Shaping a nanobody against a Paramecium OTU domain

The target was an OTU domain-containing protein from Paramecium, possibly just one domain of it. The binding site was a mostly helical surface of mixed polar and hydrophobic residues.

Target sequence: MIDVKGDGNCLFRCVALALQGTQNTHHDFRLMCANIIQENQTLFKDKIHQGMLKQYDPQKDVFQQYVQQVQNGQIMGGLIELQALSLGLNVEFNVEGIGNKLLDIGLSHNPKKQIELCRIKNDKYKDGHYMFKKIHKIKKKK

Starting nanobody: QVQLQESGGGLVQAGGSLRLSCAASGSLIRGLSVGWYRQAPGKQREFVAISRVLRIDYAGSVKGRFTISRDNAKNTVYLQMNSLEPEDTAVYYCNVRIGRDSYWGQGTQVTVSA

Folding the sequences together gives this model.
Amino acid sequence: MIDVKGDGNCLFRCVALALQGTQNTHHDFRLMCANIIQENQTLFKDKIHQGMLKQYDPQKDVFQQYVQQVQNGQIMGGLIELQALSLGLNVEFNVEGIGNKLLDIGLSHNPKKQIELCRIKNDKYKDGHYMFKKIHKIKKKK
Amino acid sequence: QVQLQESGGGLVQAGGSLRLSCAASGSLIRGLSVGWYRQAPGKQREFVAISRVLRIDYAGSVKGRFTISRDNAKNTVYLQMNSLEPEDTAVYYCNVRIGRDSYWGQGTQVTVSA
């Protein structure tokens, strides 16, 4: 299990590490995520509500504020972002988290790879932190 | 911050083929919408093709003749242009959208002679 920098970008750092062997491209995956959410409103609109925003402006559309806050780094990333990245990367995520439960997360119709993550929450990481476990191919059985 | 470099343009006779390339740097294009636009002399820039995450769209005038594709490993987008006609003569531009911002390449000239 490989830890990543705990700077609010950990989910995207894990994805960069899994796919490119470095944390340095994490911003590219954040931009990808924001673009996918923006371009697939029918998939994400009903999952997004005012309470998820870090800053709320009642003069602006909630969905558009969410996308902007993902893009600019105000939102750390969670289930919605994993779902968006699953679509864009054609992967499935497997997340071991709170209570040692294993969660399969994906919207890709036919994912070719699985990225295994661990999510922790403690006094140091009160809002949660992602760590990278491994990546492997998914073989389709007939 | 993303930079786009088109190449592959040139002079070709009607009925011929060309493949345009758009190499991106500064950001990964995987998961972004990347497209091709063109501008003929004296005309406004017009849509040709766009590769989105889940779908590809073409202008009606090029559908069936042009094919957009990607090579994510090379961070490059291609436009294969077949059955070229003189009216396809234009400067072809690559475009990437990131949020609300659009990024454009410098363009590559395509000239189709009768």
């Amino acid at each position: 299990m490989i830890d990543v920098k705990g700077d609010g970008n950990c989910l995207f750092r894990c994805v960069a590490l899994a796919l490119q062997g470095t944390q340095n491209t994490h911003h590219d995956f954040r931009l990808m995520c924001a673009n996918i959410i923006q371009e697939n409103q029918t998939l994400f609109k009903d999952k997004i509500h005012q309470g998820m925003l870090k800053q709320y402006d009642p003069q602006k559309d909630v969905f558009q504020q969410y996308v902007q806050q993902v893009q600019n780094g105000q939102i750390m990333g969670g289930l919605i972002e994993l779902q968006a990245l699953s679509l864009g990367l054609n992967v499935e995520f497997n997340v071991e988290g709170i209570g040692n439960k294993l969660l399969d997360i994906g919207l890709s119709h036919n994912p070719k790879k699985q990225i295994e993550l661990c999510r922790i929450k403690n006094d140091k990481y009160k809002d949660g932190h992602y760590m990278f476990k491994k990546i492997h191919k998914i073989k389709k059985k007939k | 911050q993303v930079q786009l470099q088109e190449s592959g343009g040139g002079l070709v006779q009607a009925g011929g083929s060309l493949r345009l390339s758009c190499a991106a740097s500064g950001s990964l294009i995987r998961g972004l919408s990347v497209g091709w636009y063109r501008q003929a002399p004296g005309k406004q820039r017009e849509f040709v093709a766009i590769s989105r995450v889940l779908r590809i769209d073409y202008a009606g005038s090029v559908k069936g003749r042009f094919t957009i594709s990607r090579d994510n490993a090379k961070n490059t987008v291609y436009l294969q242009m077949n059955s070229l006609e003189p009216e396809d003569t234009a400067v072809y531009y690559c475009n990437v959208r990131i949020g609300r911002d659009s990024y454009w390449g410098q363009g590559t000239q395509v000239t189709v002679s009768a």

Numbering runs sequentially along each chain and follows no antibody scheme. At the start, the binder's CDR1 loop met target D28, L31, M32, N35 and E39, CDR2 reached target L87, and CDR3 rested on target L31. All structures and changes in binding were computed, not measured in the lab. Each design was built from the best so far, the working design, and compared with it; only edits that improved the prediction were kept.

1. G26Y and R30F changed two CDR1 residues: G26 had no steady contact, and R30 lay against target M32. Were the binder to take on both, the predicted result would be weaker binding. It could no longer be placed confidently on the target, and neither edit could be blamed alone.

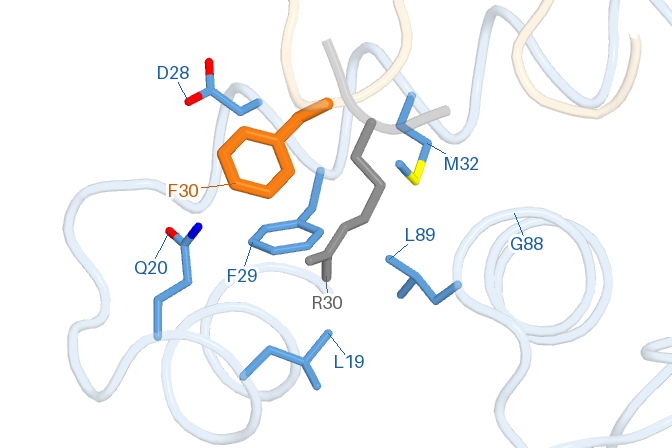
R30F near target F29 and M32, with the old side chain gray, the new one orange and target residues blue. In every panel, a dashed line is a polar contact in that particular model; the text goes by what most predictions agree on, which may be fewer bonds.

2. L32F and G99S enlarged a leucine resting on target L31 and a CDR3 glycine grazing target Q71. The binder bearing them was predicted to engage less tightly than the working design. No reliable pose emerged; the ring may have been too bulky.

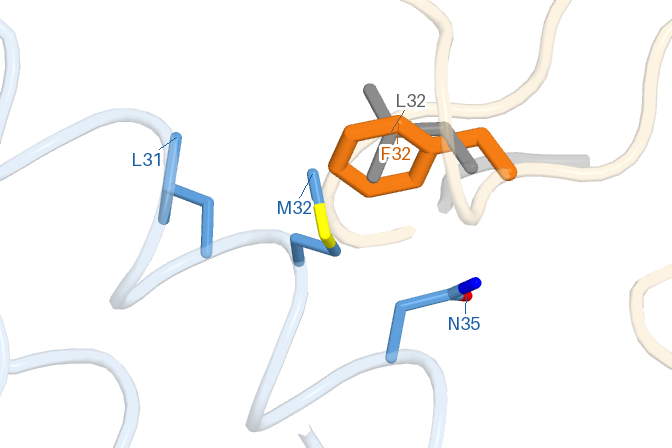
L32F beside target L31, M32 and N35.

3. G31A added a methyl group where the CDR1 backbone hydrogen-bonded to target N35. Its computed effect on binding was a reduction. The pose became uncertain, perhaps because the loop needed glycine's small size or backbone freedom.

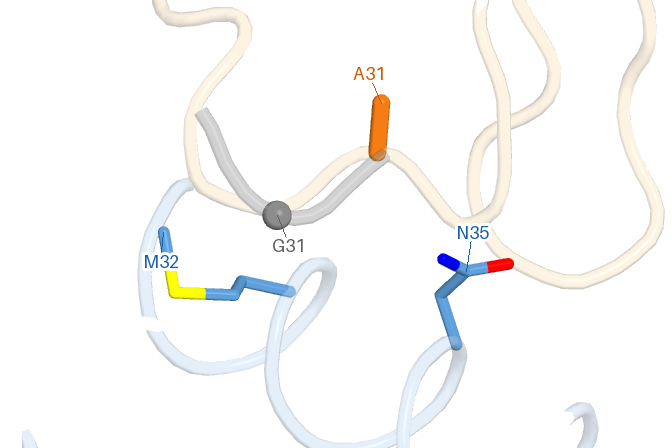
G31A laid onto the earlier pose, beside target M32 and N35.

4. G99V and R100V altered CDR3, where G99 grazed target Q71 and R100 had no steady partner. With both, the predicted result was better binding, and they were kept. V99 nestled against target A34, Q38, V67 and Q71 and made a backbone hydrogen bond to N35, while V100 found no lasting contact. The added packing may have helped, as may removing the arginine.

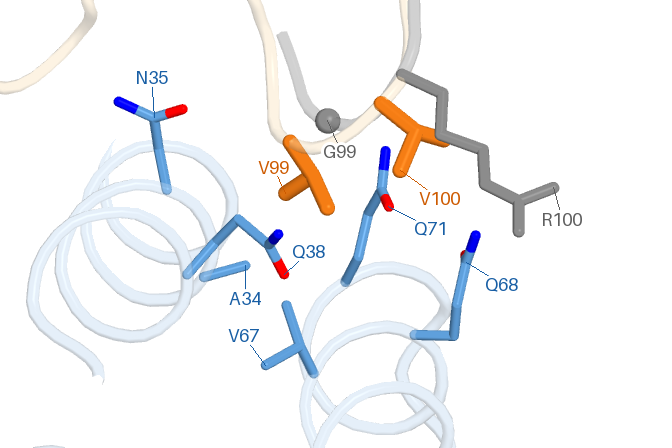
G99V and R100V near target A34, N35, Q38, V67 and Q71.

5. L28V shortened a CDR1 side chain lying against target D28. This binder was predicted to engage more tightly and became the working design. V28 still met target D28, while binder R30 loosened from target M32. These contacts did not explain the gain.

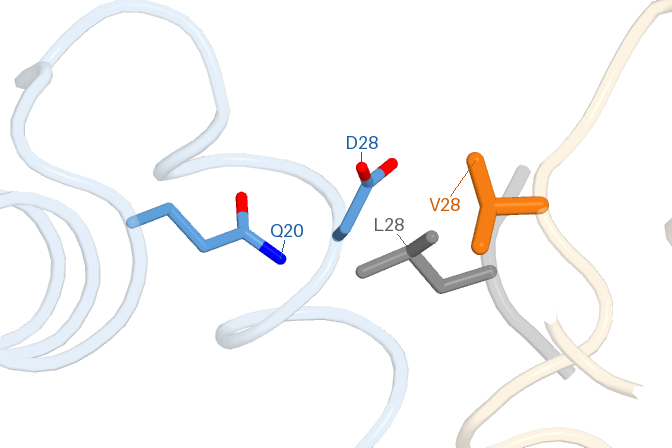
L28V beside target Q20 and D28.

6. R30M replaced an arginine now only brushing target M32 and L89, and D57E changed a CDR2 residue without steady contact. The modelled effect was an improvement, and both were carried forward. M30 settled on target F29 and M32, E57 stayed free, and binder R55 gained hydrogen bonds to target N40 and the E39 backbone. Methionine plausibly suited this hydrophobic patch better than a charge, though neither edit was tried alone.

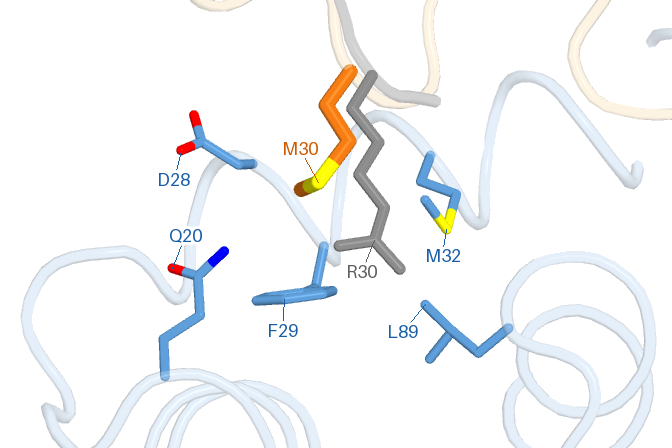
R30M near target F29, M32 and L89.

7. I98V and V99G trimmed CDR3, where I98 rested on target L31 and V99 on target A34, Q38 and Q71. The predicted result was better binding, and both were kept. G99 gave up the packing but retained its backbone bond to target N35; V98 held target L31 and added a backbone bond to Q71. Binder V100 now reached target V67 and Q68, and binder R97 gained a backbone bond to target N35 as binder G31 lost one. Smaller residues probably let the loop reseat.

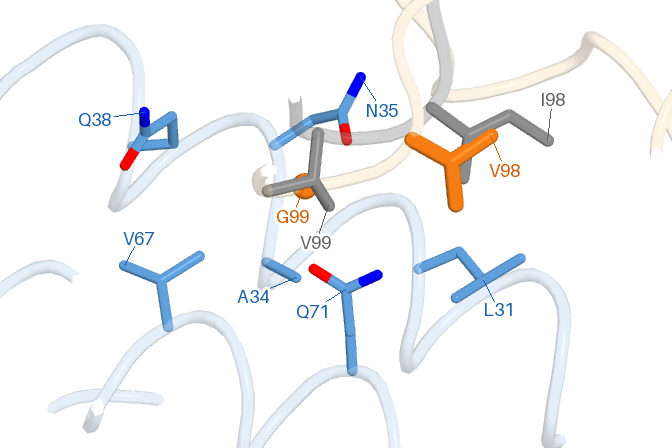
I98V and V99G near target L31, N35 and Q71.

8. V53I and D101H changed a CDR2 valine touching target I36 and a CDR3 aspartate hydrogen-bonded to target Q71. This design was predicted to engage far less tightly. I53 touched target N35 and I36, but H101 had no steady partner, and binder R52 and R55 lost their hold on target E39. The larger isoleucine may have displaced CDR2, compounding the lost CDR3 bond.

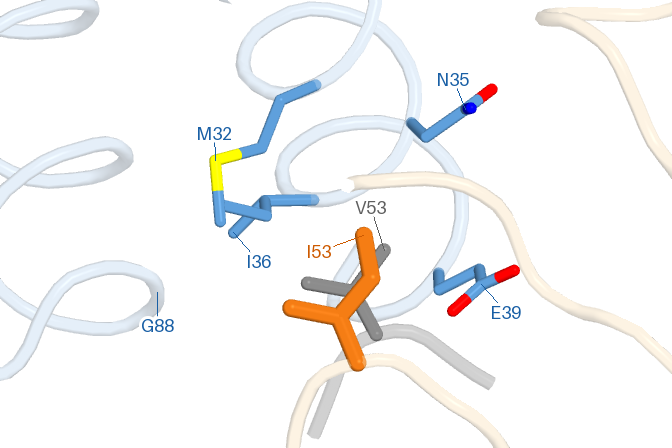
V53I beside target N35, I36 and E39.

9. R52N and R97G removed two arginines: R52 in CDR2 lay against target E39 in a salt bridge, and R97 in CDR3 bonded through its backbone to target N35. The computed effect was a large reduction in binding. Both replacements merely skimmed those partners, and binder R55 lost its hydrogen bonds. Asparagine probably lacked the reach and charge to hold the glutamate, and glycine may have loosened CDR3.

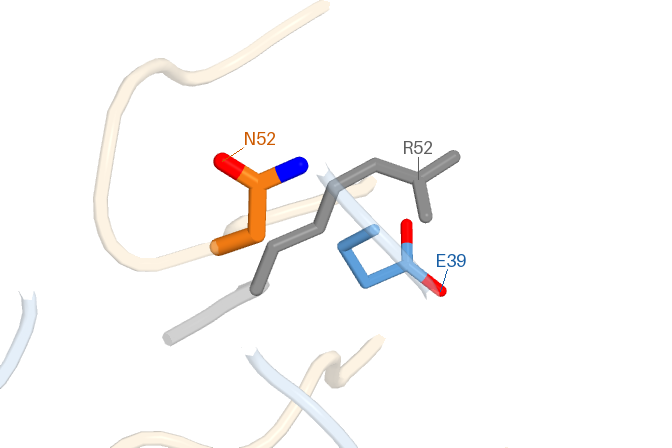
R52N beside target E39.

10. S33K and R52Q altered two partners of target E39, the hydrogen-bonding CDR1 serine and the salt-bridging arginine. Were the binder to adopt both, the expected result would be much weaker binding. Binder K33 and R97 formed salt bridges to target E39, but Q52 hardly reached it, and CDR2 lost contacts with target I36 and N40. Charge supplied from elsewhere apparently could not replace the original arrangement.

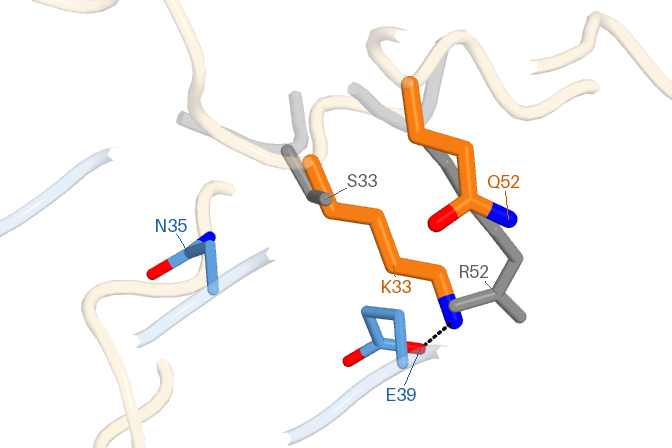
S33K and R52Q near target N35 and E39.

11. L54S and V100D put polar residues where L54 met target L87 and V100 met target Q64, V67 and Q68. The binder bearing them was predicted to engage far less tightly. No dependable pose was found; losing hydrophobic contact in both CDR2 and CDR3 was a likely cause.

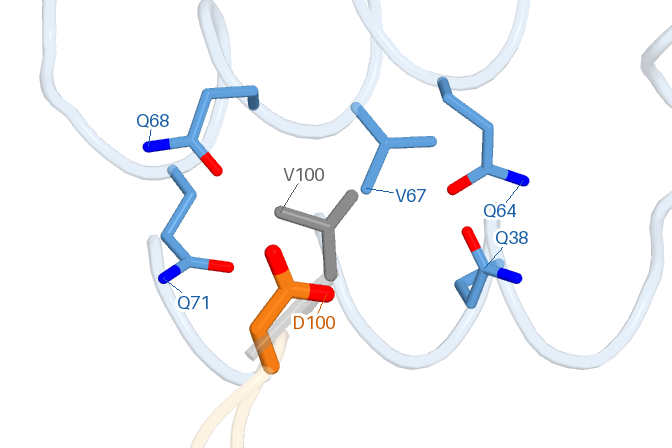
V100D near target Q64, V67 and Q68.

12. R52G removed the side chain paired with target E39, and V100R restored arginine where valine lay on target Q64, V67 and Q68. The predicted effect was a large reduction in binding. The binder's placement became uncertain. Position 100 had carried arginine at the start, but the reseated loop may have suited it less, or losing R52 may have sufficed.

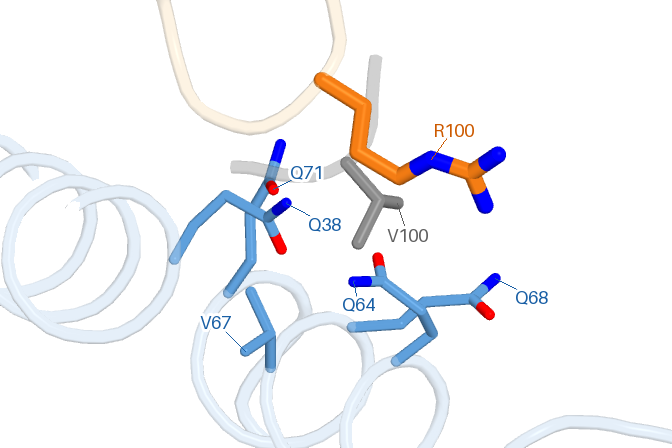
V100R near target Q64, V67 and Q68.

13. R97N and V100H edited CDR3 at its backbone bond to target N35 and its packing around target V67. The modelled result was much weaker binding. N97 had no steady contact, H100 only brushed target Q68, and binder V98, G99 and D101 lost their hydrogen bonds. Although binder G31 regained its bond to target N35, CDR3 seemed to have slipped.

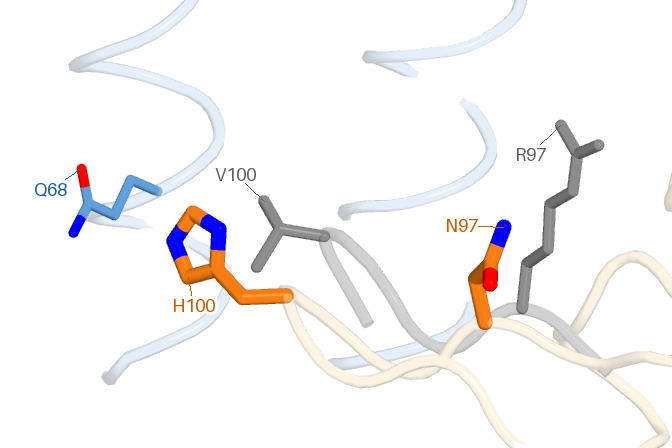
V100H and R97N with target Q68, the old binder laid onto the new pose.

14. S33L removed the hydroxyl bonded to target E39, while V98T introduced one where valine touched target L31. This design was predicted to engage far less tightly. It gave no trustworthy pose, but either edit could have been a mismatch: hydrophobic beside a carboxylate, or polar beside a leucine.

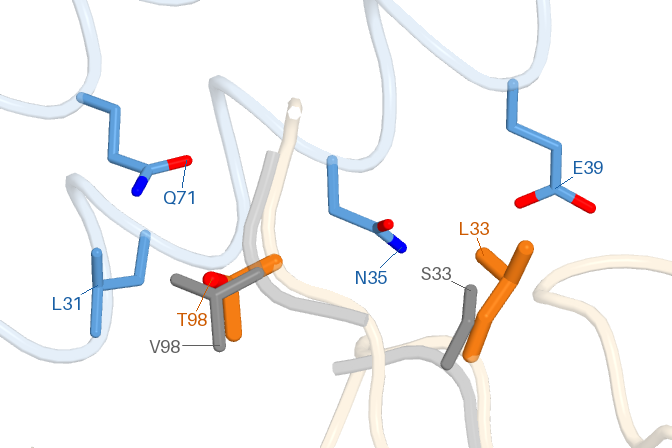
S33L and V98T near target L31, N35, E39 and Q71.

15. R52G and V98Q changed the arginine paired with target E39 and the valine on target L31. The computed effect was a large reduction in binding. Q98 preserved the valine's contacts, whereas G52 scarcely met target E39 and binder R55 lost its bond to that residue's backbone. This pointed toward R52G without isolating it.

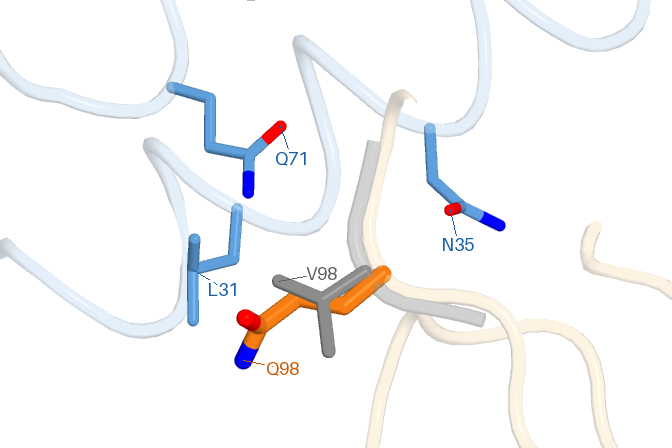
V98Q beside target L31, N35 and Q71.

16. V53H replaced the CDR2 valine lying on target I36. Were the binder to take it on, the predicted result would be a large loss of binding. H53 only grazed target I36, N40 and L87, and binder L54 and R55 lost their contacts, although CDR1 gained bonds to target N35. The larger, more polar ring probably unseated CDR2.

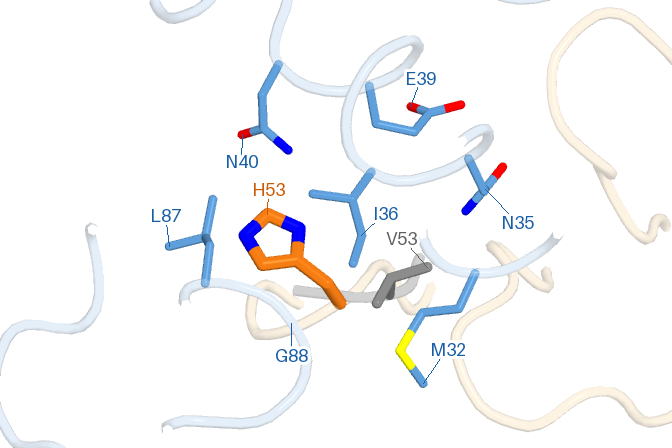
V53H near target I36, N40 and L87.

17. R97W put an aromatic ring on the residue whose backbone bonded to target N35. The binder bearing it was predicted to engage less tightly. The bond survived, so the contacts did not explain the loss; removing positive charge near target E39 may have mattered.

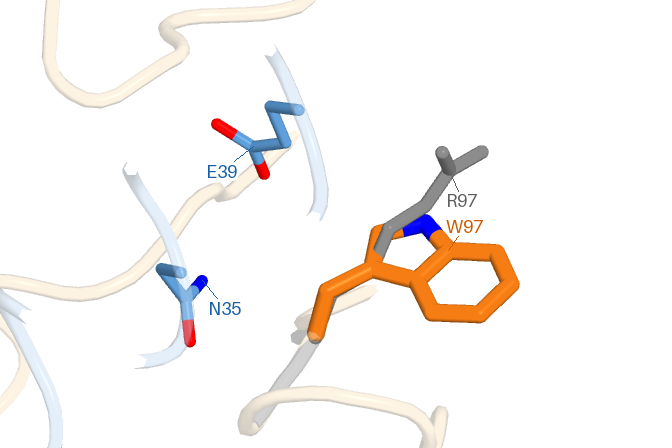
R97W near target N35 and E39.

18. R52K exchanged the arginine salt-bridged to target E39 for another long, positive residue. The predicted effect was about neutral, and the working design kept arginine. K52 lay against target E39 without a salt bridge, suggesting that length and charge mattered more than that particular bond.

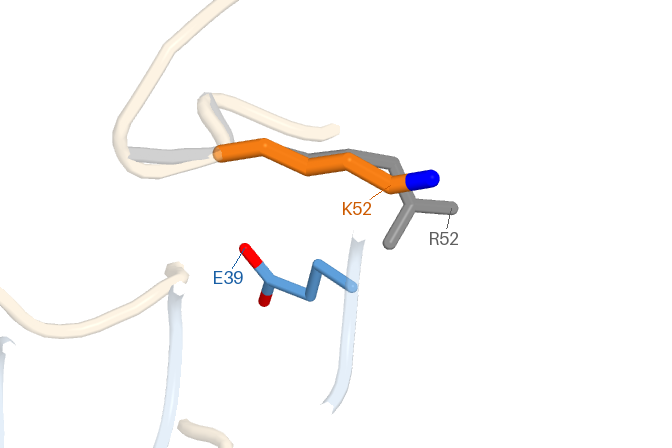
R52K beside target E39.

Design 7 was the best overall, with a confidently modelled interface and predicted binding far better than at the start. It carried L28V, R30M, D57E, I98V and R100V, position 99 having returned to glycine.

Final nanobody: QVQLQESGGGLVQAGGSLRLSCAASGSVIMGLSVGWYRQAPGKQREFVAISRVLRIEYAGSVKGRFTISRDNAKNTVYLQMNSLEPEDTAVYYCNVRVGVDSYWGQGTQVTVSA

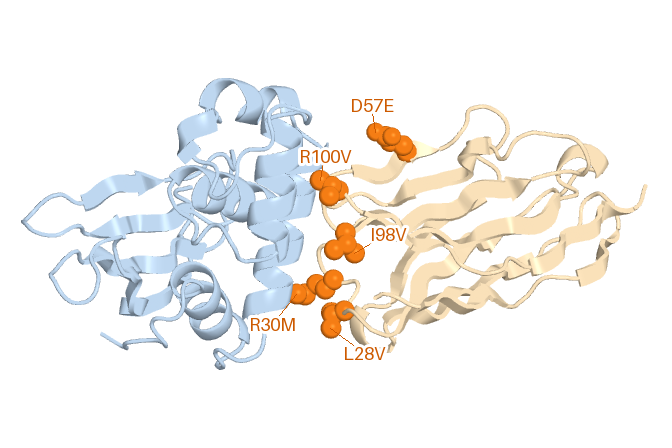
The final complex, with the target pale blue, the binder pale orange and side chains that differ from the start as orange spheres.

Against this target, the predictions favored modest hydrophobic side chains on the binder: V28 on target D28, M30 on target F29, L32 and V98 on target L31, V53 on target I36, L54 on target L87, and V100 around target V67. Near target E39 and N40, they favored a small hydrogen-bonding residue at binder position 33, a long positive one at 52, and the hydrogen bonds of R55. CDR3 fared best with R97, G99 and D101 in a loop bonded, largely through its backbone, to target N35 and Q71. The predictions disfavored enlarging binder G31 or V53, shortening R52 to a neutral residue, replacing R97, and making L54 or V100 polar, though several of these lessons rested on paired edits.